# Editing a nanobody against minor tail protein

The target is minor tail protein, possibly a single domain of it: MTILAKFEKQPADVQDYNIDYNEWLAGLEDTAPGPATPTNMRVVAEAGITVDRYTLVQGVATVWLSGGTDGQSYKVTVTVTTVGGRTKQAEIKVKVKEY

The starting nanobody, numbered sequentially along its chain rather than by an antibody scheme: QVQLVESGGGLVQAGGSLRLSCAASGRTDSIGYMGWFRQAPGKEREFVAVVDWDDGDTDYAHSVKGRFTISRDNAKNTVYLQMNSLKPEDTAVYYCAVILWGSSSLNPYYWGQGTQVTVSS

Predicted complex (target, then binder):
């Protein structure tokens, strides 16, 4: 688990967050995954925040999040699998803050 | 934007200990994580340890769990790596890394210049 990120959102925001896997992919003799499928991309979020949808385009994972409680942080784990079957996990932490 | 200065590397016999330090300067108000990676000759850079700059949560590579401890001093913008029970396979250049808070896209990691750790038999 070598990809880490932190983001903020307000409780009412429905916001996309981008995770770029291309540095990892560039180090491989492998084919980057195509559009997101249950096989090549998995998104798991801690309870209290909602994963509305996700995409995978040209090595960039995009995850749409809604909800969360002011003052709380939530972990969202995003795992991408290459055509060759190699996986990389990113763990993002989303801090929910009302401004 | 962020400058990182590592120190504390050196030559040590197997079973010994070293403590690495990394001080951050510049845009330190946006630090999200600080951590350590290492690169042995002929190998790719690999994750070693990370600390969440806000809540202090830590994570470790499996190969160093129980032997290495990462810690932070937020007042000094400094992260430490206590390395105990060192093995020859721990020999590498150790790099400090900073991951900044992002808005909706991942920021790149910021890297120090590295400090050599050599563990002899």
């Amino acid at each position: 688990m070598t990809i880490l990120a932190k983001f903020e959102k307000q409780p009412a925001d429905v916001q996309d967050y981008n995770i770029d896997y291309n540095e990892w992919l560039a180090g491989l003799e492998d084919t980057a995954p195509g559009p997101a499928t249950p096989t090549n991309m998995r998104v798991v979020a801690e309870a209290g925040i909602t994963v509305d949808r996700y995409t995978l385009v040209q090595g960039v994972a995009t995850v749409w999040l809604s909800g969360g409680t002011d003052g709380q942080s939530y972990k969202v784990t995003v795992t991408v699998t290459t055509v060759g079957g190699r996986t990389k996990q990113a763990e993002i932490k989303v801090k929910v803050k009302e401004y | 934007q962020v400058q990182l200065v590592e120190s504390g590397g050196g030559l040590v016999q197997a079973g010994g200990s070293l403590r690495l330090s990394c001080a951050a300067s510049g845009r330190t108000d946006s630090i999200g994580y600080m951590g350590w990676f290492r690169q042995a000759p002929g190998k790719e850079r690999e994750f070693v340890a990370v600390v969440d700059w806000d809540d202090g949560d830590t994570d470790y590579a499996h190969s160093v769990k129980g032997r290495f401890t990462i810690s932070r001093d937020n007042a000094k913008n400094t992260v430490y790596l206590q390395m105990n029970s060192l093995k020859p396979e721990d020999t590498a250049v150790y790099y400090c890394a900073v991951i900044l808070w992002g808005s909706s896209s991942l920021n790149p990691y910021y890297w120090g210049q590295g400090t050599q750790v050599t563990v002899s038999s």

All structures and binding outcomes here are computed predictions, not measurements.

## Mutant 1: D54A, S105Y, Y109I

In CDR2, Asp54 forms a salt bridge with the target's Lys6. In CDR3, Ser105 grazes target Phe7 and Asn18, and Tyr109 hydrogen-bonds to the backbone of target Thr2 and Leu4.

The edits are predicted to impair binding, and the starting design remains the running best. The mutant has no reliable placement on the target. Losing the Asp54 charge or the Tyr109 hydroxyl could explain this, but the effects cannot be separated.

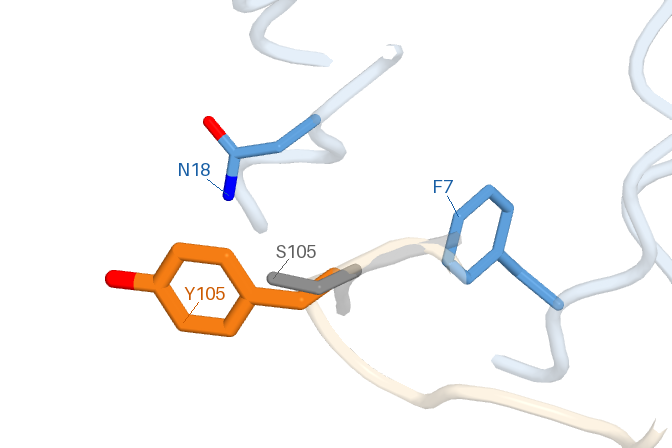
S105Y near target Phe7 and Asn18, with the old side chain in gray, the new one in orange and target residues in blue. The close-ups each come from a single predicted structure, whose polar contacts are dashed; some don't hold up in repeat predictions, and the text doesn't count them.

## Mutant 2: D52T, L106F

Asp52 in CDR2 forms salt bridges with target Lys6 and Lys93. Leu106 in CDR3 makes a backbone-to-backbone hydrogen bond with target Asn18.

The modelled interaction gets much weaker, and both edits are dropped. No convincing complex forms. Threonine cannot balance the lysines' positive charge, a likely cost, though the bulkier Phe106 may also contribute.

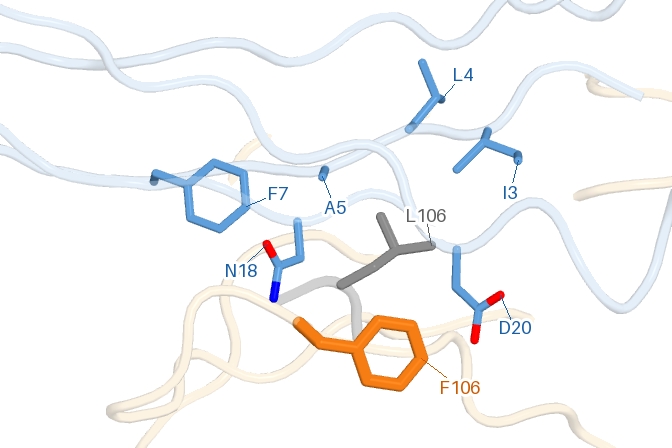
L106F among target Ile3, Leu4, Ala5, Phe7, Asn18 and Asp20.

## Mutant 3: S104R

Ser104 in CDR3 pairs its backbone with that of target Asn18.

Predicted binding is about the same, so the starting design stays. Arg104 keeps the backbone bond, rests against target Gln15 and forms a salt bridge with target Asp16. An exposed ion pair may only repay the cost of shedding water and ordering a long side chain.

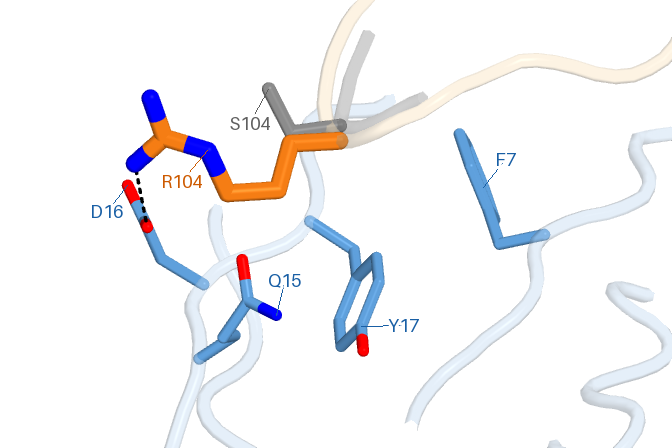
S104R beside target Phe7, Gln15, Asp16 and Tyr17.

## Mutant 4: W101I, P108Y

Both positions are in CDR3. Trp101 lies against target Lys6, Phe7, Glu8 and Lys95, while Pro108 has no consistent contact with the target.

This pair is predicted to improve binding and becomes the running best. Ile101 still meets target Lys6, Phe7 and Glu8 but leaves Lys95, which now forms a salt bridge with the binder's Asp54. Binder Asn107 also settles against target Ala5. The smaller isoleucine may free Lys95 for a charged partner. Tyr108 makes no steady contact, but replacing a proline could reshape the loop, so neither edit can take sole credit.

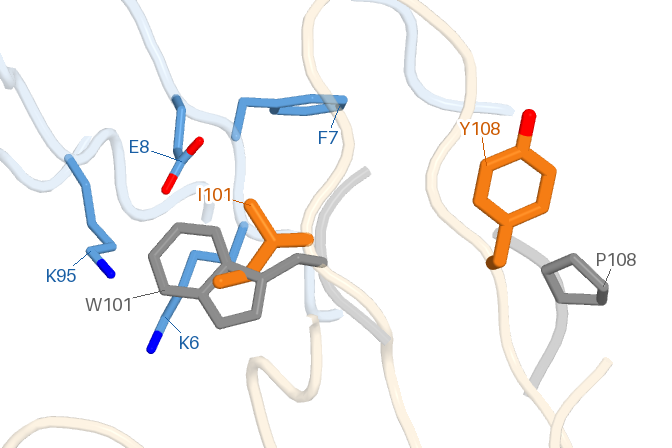
W101I and P108Y, with target Lys6, Phe7, Glu8 and Lys95.

## Mutant 5: S104R

In the new running best, Ser104 only brushes target Phe7 and the stretch from Gln15 to Asn18.

The edit is expected neither to help nor to hurt, and it is not kept. Arg104 leans on target Gln15 and bonds backbone to backbone with Asn18, while the binder's Gly32 loses its backbone hydrogen bond to target Lys6. The gains and the loss may cancel.

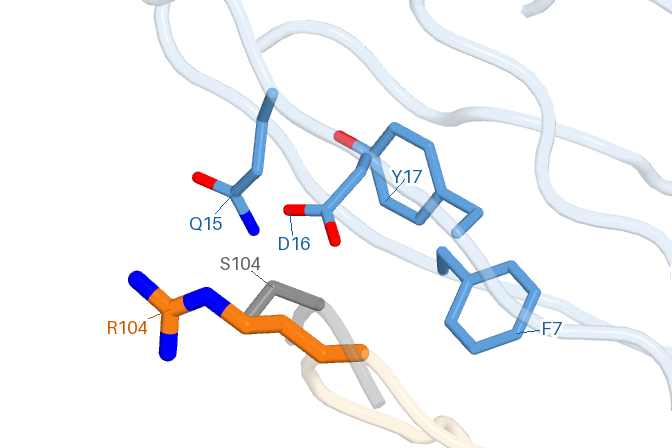
S104R with target Phe7, Gln15, Asp16 and Tyr17.

## Mutant 6: S103R, S104D

The backbone of Ser103 in CDR3 hydrogen-bonds to target Gln15. Its neighbor Ser104 lightly touches target Phe7 and Gln15 through Asn18.

The modelled interaction holds roughly level, leaving the running best in place. Both new residues only skim target Gln15. Binder Ser105 now meets target Asp16 and pairs with the Asn18 backbone, and binder Tyr109 lies against target Leu4. However, the binder's Gly32 and Leu106 lose their contacts with target Lys6 and Asp20, respectively. The loop appears to trade one set of contacts for a comparable one.

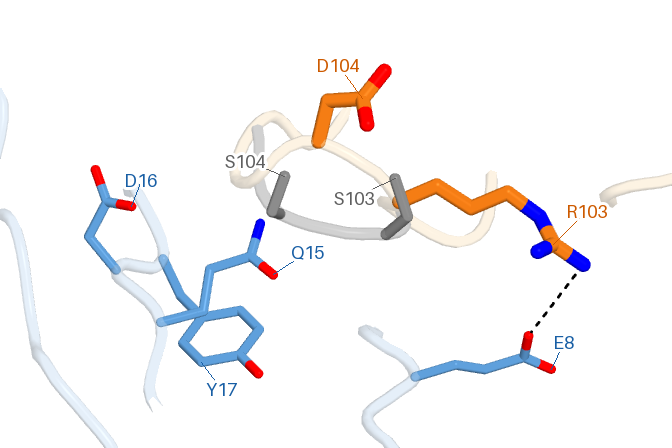
S103R and S104D near target Glu8, Gln15, Asp16 and Tyr17.

## Mutant 7: G32R, Y33R

In CDR1, the Gly32 backbone hydrogen-bonds to target Lys6, and Tyr33 rests on target Leu4 and Lys6.

These edits are expected to hurt binding badly and are discarded. The nanobody finds no dependable position. Long, positive side chains probably suit a site beside target Lys6 and Lys93 poorly, and the aromatic cover over Leu4 is gone too.

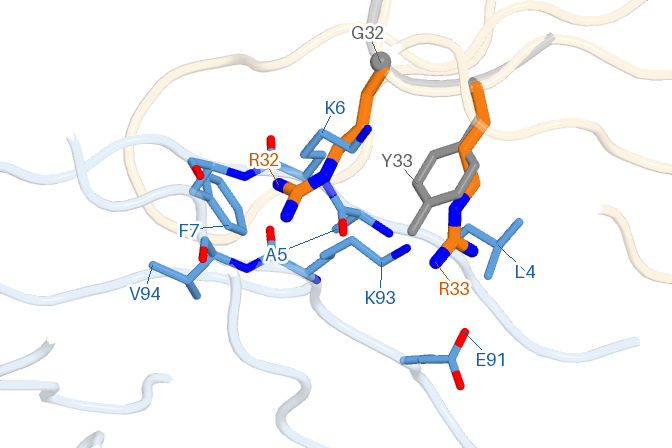
G32R and Y33R laid onto the earlier design's pose, near target Leu4, Lys6, Glu91 and Lys93.

## Mutant 8: D54Y

Asp54 now forms salt bridges with target Lys6 and Lys95, and also lies against Lys95.

The edit is predicted to impair binding, so aspartate stays. The mutant's placement is uncertain. This single edit suggests that the lysines favor a compact negative partner over a neutral ring, which also fits the D54A edit in mutant 1.

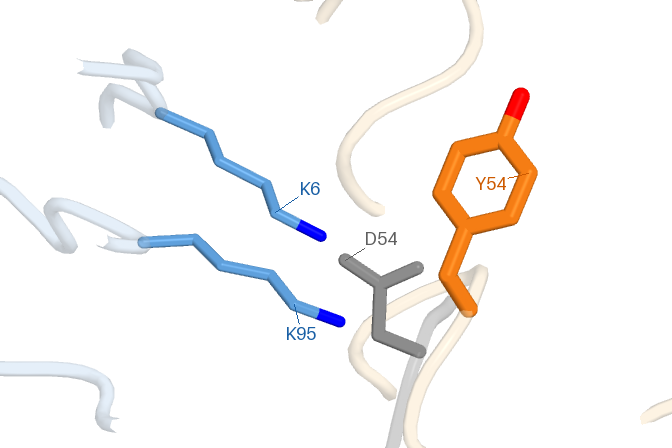
D54Y beside target Lys6 and Lys95.

## Mutant 9: I99T, L100D, G102Q

In CDR3, Ile99 sits against target Leu4, and Leu100 just reaches target Lys6. Gly102 makes backbone-to-backbone hydrogen bonds with target Lys6 and Glu8.

Predicted binding falls sharply, and the running best is unchanged. No well-defined complex emerges. Threonine offers Leu4 less hydrophobic surface, aspartate puts a charge where a nonpolar residue was, and glutamine may crowd the close approach that glycine allows. Any of these could be responsible.

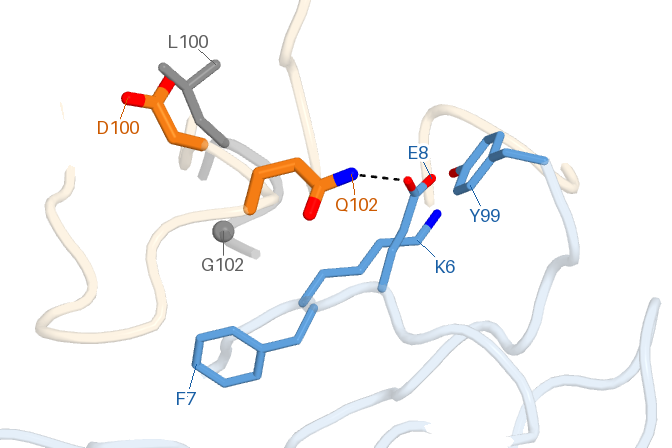
L100D and G102Q with the target's Lys6, Phe7, Glu8 and Tyr99.

## Mutant 10: Y33L, Y109N

Tyr33 in CDR1 covers target Leu4 and Lys6, while Tyr109 in CDR3 hydrogen-bonds to the Leu4 backbone.

The modelled interaction gets weaker, and the edits are set aside. The nanobody shifts, with Leu33 meeting target Ile3 and Asn109 holding no steady contact. Binder Phe47 reaches target Thr2, and binder Leu106 reaches target Leu4 and Ala90. Meanwhile the binder's Gly32 and Ile101 lose contacts with target Lys6, and its Val50 leaves target Leu4. One or both tyrosines probably help keep the binder aligned on this strand.

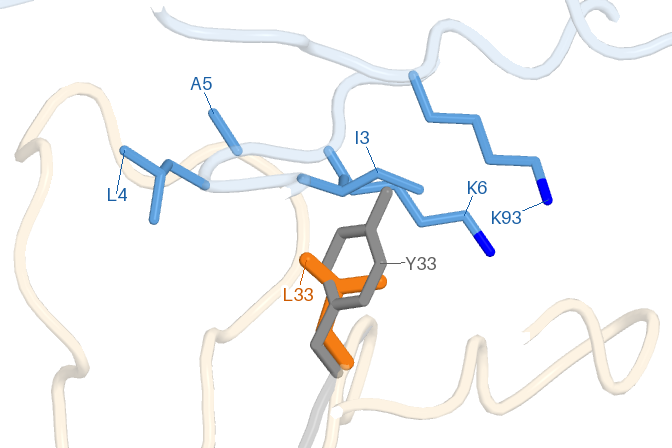
Y33L near target Ile3, Leu4, Ala5, Lys6 and Lys93.

## Mutant 11: D52Q, I99F, N107I

Asp52 pairs with target Lys6 and Lys93, and Ile99 contacts target Leu4. Asn107 in CDR3 hydrogen-bonds to the Leu4 backbone and rests on target Ala5.

The combination is predicted to impair binding severely and is not carried forward. The mutant cannot be placed with confidence. It removes a charge, adds bulk beside Leu4 and loses a hydrogen-bonding amide all at once, so the cause is unresolved.

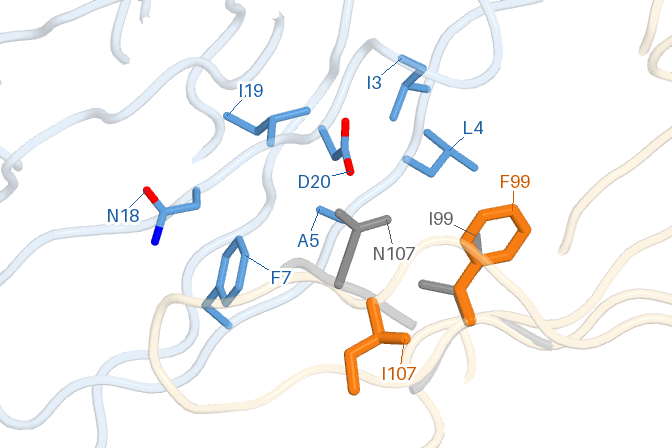
I99F and N107I laid onto the earlier design's pose, near target Ile3, Leu4, Ala5, Phe7 and Asn18 through Asp20.

## Mutant 12: D52Q

Here only Asp52 changes, the CDR2 residue that bridges target Lys6 and Lys93.

The modelled interaction becomes far weaker, and Asp52 is retained. Again no reliable complex forms. Glutamine can hydrogen-bond, but it is neutral and longer, so a short, negative side chain seems to be what this site needs. This edit alone could account for mutant 11, and the same reasoning fits D52T in mutant 2.

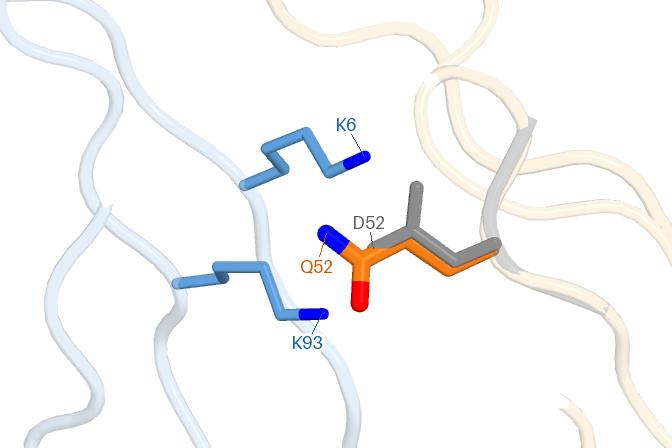
D52Q laid onto the earlier design's pose, beside target Lys6 and Lys93.

## Mutant 13: S105M, N107S

Ser105 makes glancing contact with target Phe7 and Asn18. Asn107 bonds to the backbone of target Leu4 and lies against Ala5.

Expected binding hardly changes, and the running best stands. Met105 stays as loosely engaged as serine was. Ser107 keeps the Ala5 contact and bonds to the backbone of target Lys6 instead, while binder Gly32 loses its bond to that lysine. One small polar residue seems able to stand in for another at position 107.

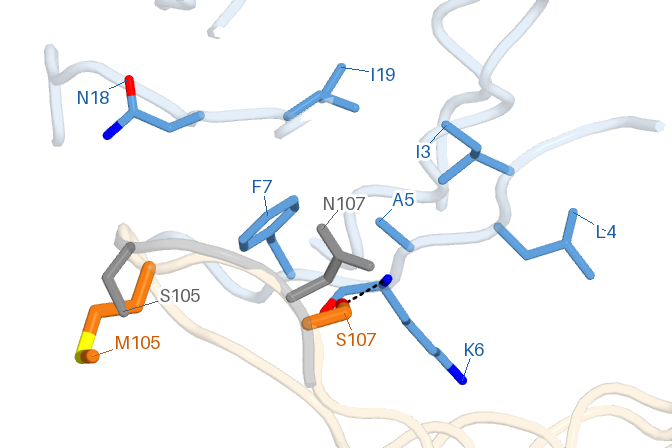
N107S and S105M with target Ile3 through Phe7, Asn18 and Ile19.

## Mutant 14: Y33H, S103A, Y109L

Tyr33 lies over target Leu4 and Lys6, the Ser103 backbone bonds to target Gln15, and Tyr109 bonds to the backbone of target Leu4.

The edits are expected to hurt binding greatly, and none is kept. The nanobody's position becomes uncertain. Histidine offers a smaller, more polar ring, and leucine has no hydroxyl for the target backbone. As in mutant 10, both tyrosines change together, so their roles remain entangled, here with S103A as well.

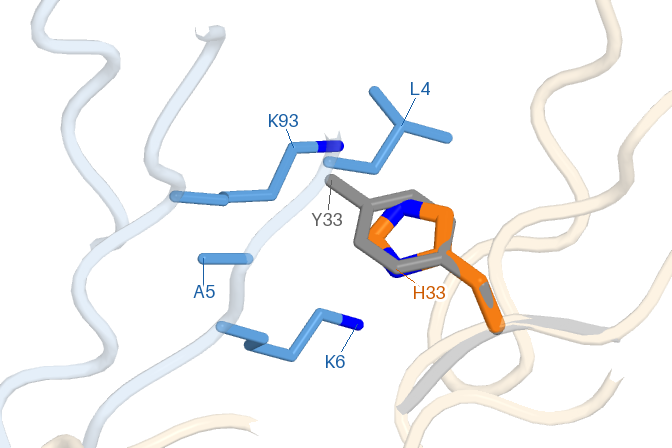
Y33H laid onto the earlier design's pose, near target Leu4, Ala5, Lys6 and Lys93.

## Mutant 15: G32A

Gly32 in CDR1 holds target Lys6 through a backbone hydrogen bond.

The modelled interaction gets stronger, making this mutant the running best. Ala32 keeps the bond and adds a close contact with Lys6, although binder Leu106 loses its fit against target Asp20. The methyl group probably fills a small space and may steady the loop. It does so without the bulk and charge of the arginine in mutant 7.

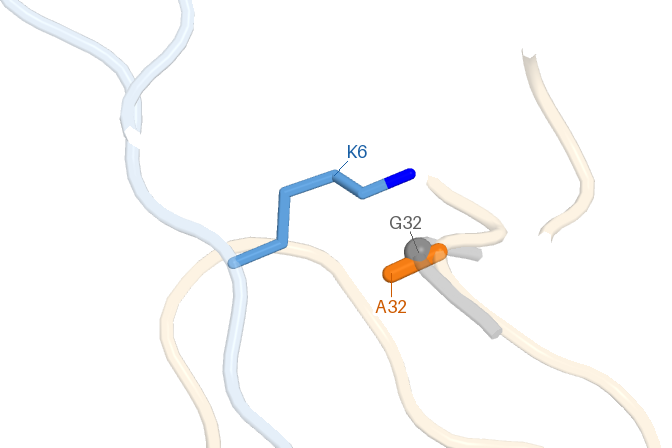
G32A next to target Lys6.

## Mutant 16: S104R

In the running best that carries Ala32, Ser104 has no consistent contact with the target.

Once more, predicted binding stays about level, and the edit is left out. Arg104 meets target Gln15, forms a salt bridge with Asp16 and pairs with the Asn18 backbone. Binder Leu106 also bonds to that backbone, and binder Tyr33 gains contact with target Ala5. These added contacts do not explain the unchanged outcome.

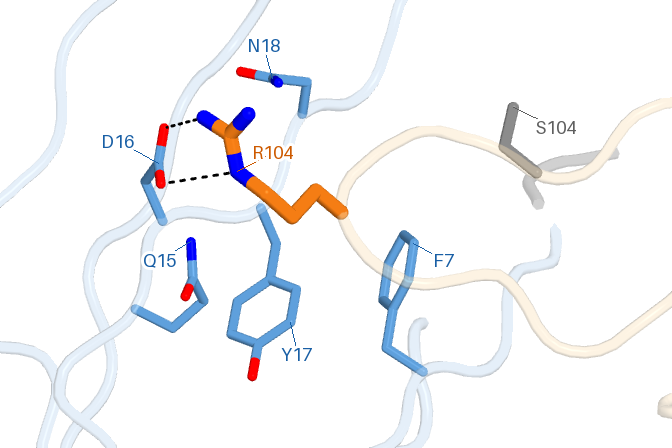
S104R with the old binder laid onto the new pose, near target Phe7 and Gln15 through Asn18.

## Mutant 17: D52S, D57N, S105T

In CDR2, Asp52 forms salt bridges with target Lys6 and Lys93, and Asp57 grazes Lys93. Ser105 in CDR3 has no steady partner on the target.

A large loss of binding is predicted, so the running best is retained. No trustworthy placement is found. Given mutant 12, losing Asp52 is the likeliest cause, and D57N removes further negative charge from the same area.

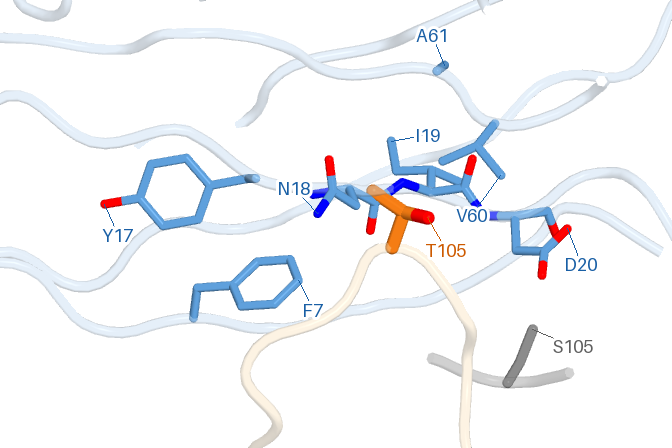
S105T laid onto the earlier design's pose, near target Phe7, Tyr17 through Asp20, Val60 and Ala61.

## Mutant 18: S104R, S105F, L106G

These edits run consecutively through CDR3. Ser104 and Ser105 have no stable target contact, and Leu106 only brushes target Asp20.

Together they are predicted to improve binding greatly, and the mutant becomes the running best. Arg104 forms a salt bridge with target Asp16 and hydrogen-bonds through its backbone to Asn18. Phe105 rests against Asn18, while Gly106 lightly touches target Ala5, Phe7 and Asn18. Binder Asn107 now lies against target Ile3 and Ile19 and bonds to the backbone of Asp20.

S104R alone makes no predicted difference, so the gain seems to need S105F, L106G or both. Glycine may let the loop settle along the target strand, with the arginine and phenylalanine holding it there.

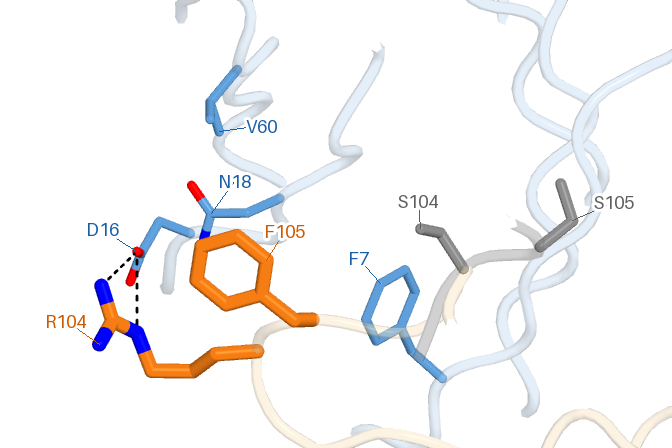
S104R and S105F with the old binder laid onto the new pose, near target Phe7, Asp16, Asn18 and Val60.

## Mutant 19: S103D

Ser103 now makes only light contact with target Phe7, Gln15 and Tyr17.

The edit is expected to hurt binding considerably and is dropped. Asp103 just grazes target Phe7. Binder Arg104 loses its salt bridge to target Asp16 and its backbone pairing with Asn18, and binder Phe105 leaves Asn18 as well. New contacts from the binder's Phe37, Asn107 and Tyr109, to target Met1, Ala5 and Leu4 respectively, do not compensate. A negative charge near target Asp16 may dislodge this part of the loop.

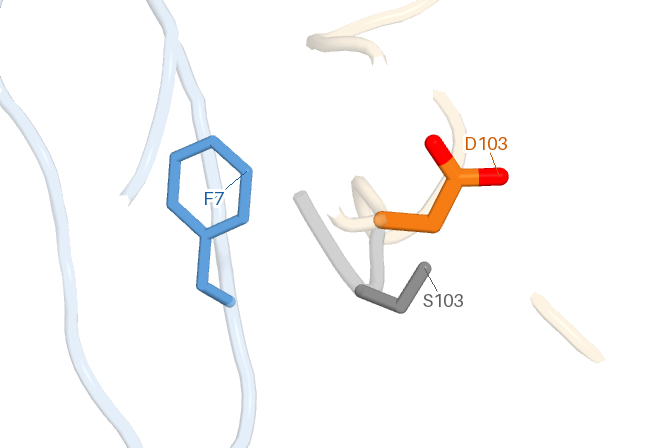
S103D beside target Phe7.

## The overall best design

Mutant 18 is the overall best, carrying G32A, W101I, S104R, S105F, L106G and P108Y. It is predicted to bind far more strongly than the starting nanobody, and its interface is modelled with confidence.

Its sequence is: QVQLVESGGGLVQAGGSLRLSCAASGRTDSIAYMGWFRQAPGKEREFVAVVDWDDGDTDYAHSVKGRFTISRDNAKNTVYLQMNSLKPEDTAVYYCAVILIGSRFGNYYYWGQGTQVTVSS

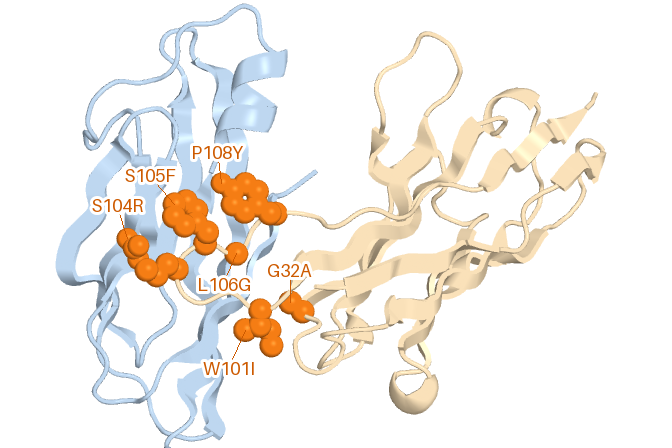
The whole final complex, with the target in pale blue, the binder in pale orange and side chains that differ from the start as orange spheres.

## What this target wants from a binder

The predictions favor acidic CDR2 residues facing the target's lysines. Binder Asp52 pairs with Lys6 and Lys93, Asp54 with Lys6 and Lys95, and Asp55 with Lys93. Single edits support keeping Asp52 above all, and Asp54 too. Asp55 is untested.

Along the target strand from Ile3 to Glu8, they favor a close, largely nonpolar fit. Binder Tyr33, Val50 and Ile99 surround Leu4, Ala32 sits against Lys6, and Ile101 spans Lys6 to Glu8, with Gly102 pairing backbone to backbone with Lys6. Nearby, the framework's Phe47 contacts target Met1.

Along the strand from Asp16 to Asp20, they favor the binder's Arg104, Phe105 and Gly106 as a set, supplying a positive charge, a ring and a flexible backbone. Polar Asn107 and Tyr108 add hydrogen bonds to target Asp20.

The predictions argue against neutral replacements at binder positions 52 and 54, arginines at 32 and 33 together, and aspartate at 103 in the final loop. Mutants that replace Tyr33, Ile99, Gly102 or Tyr109 also have weaker predicted binding, though none of these is changed alone. Added contacts are not enough in themselves, since Arg104 gains a salt bridge without predicted benefit when it is the only edit.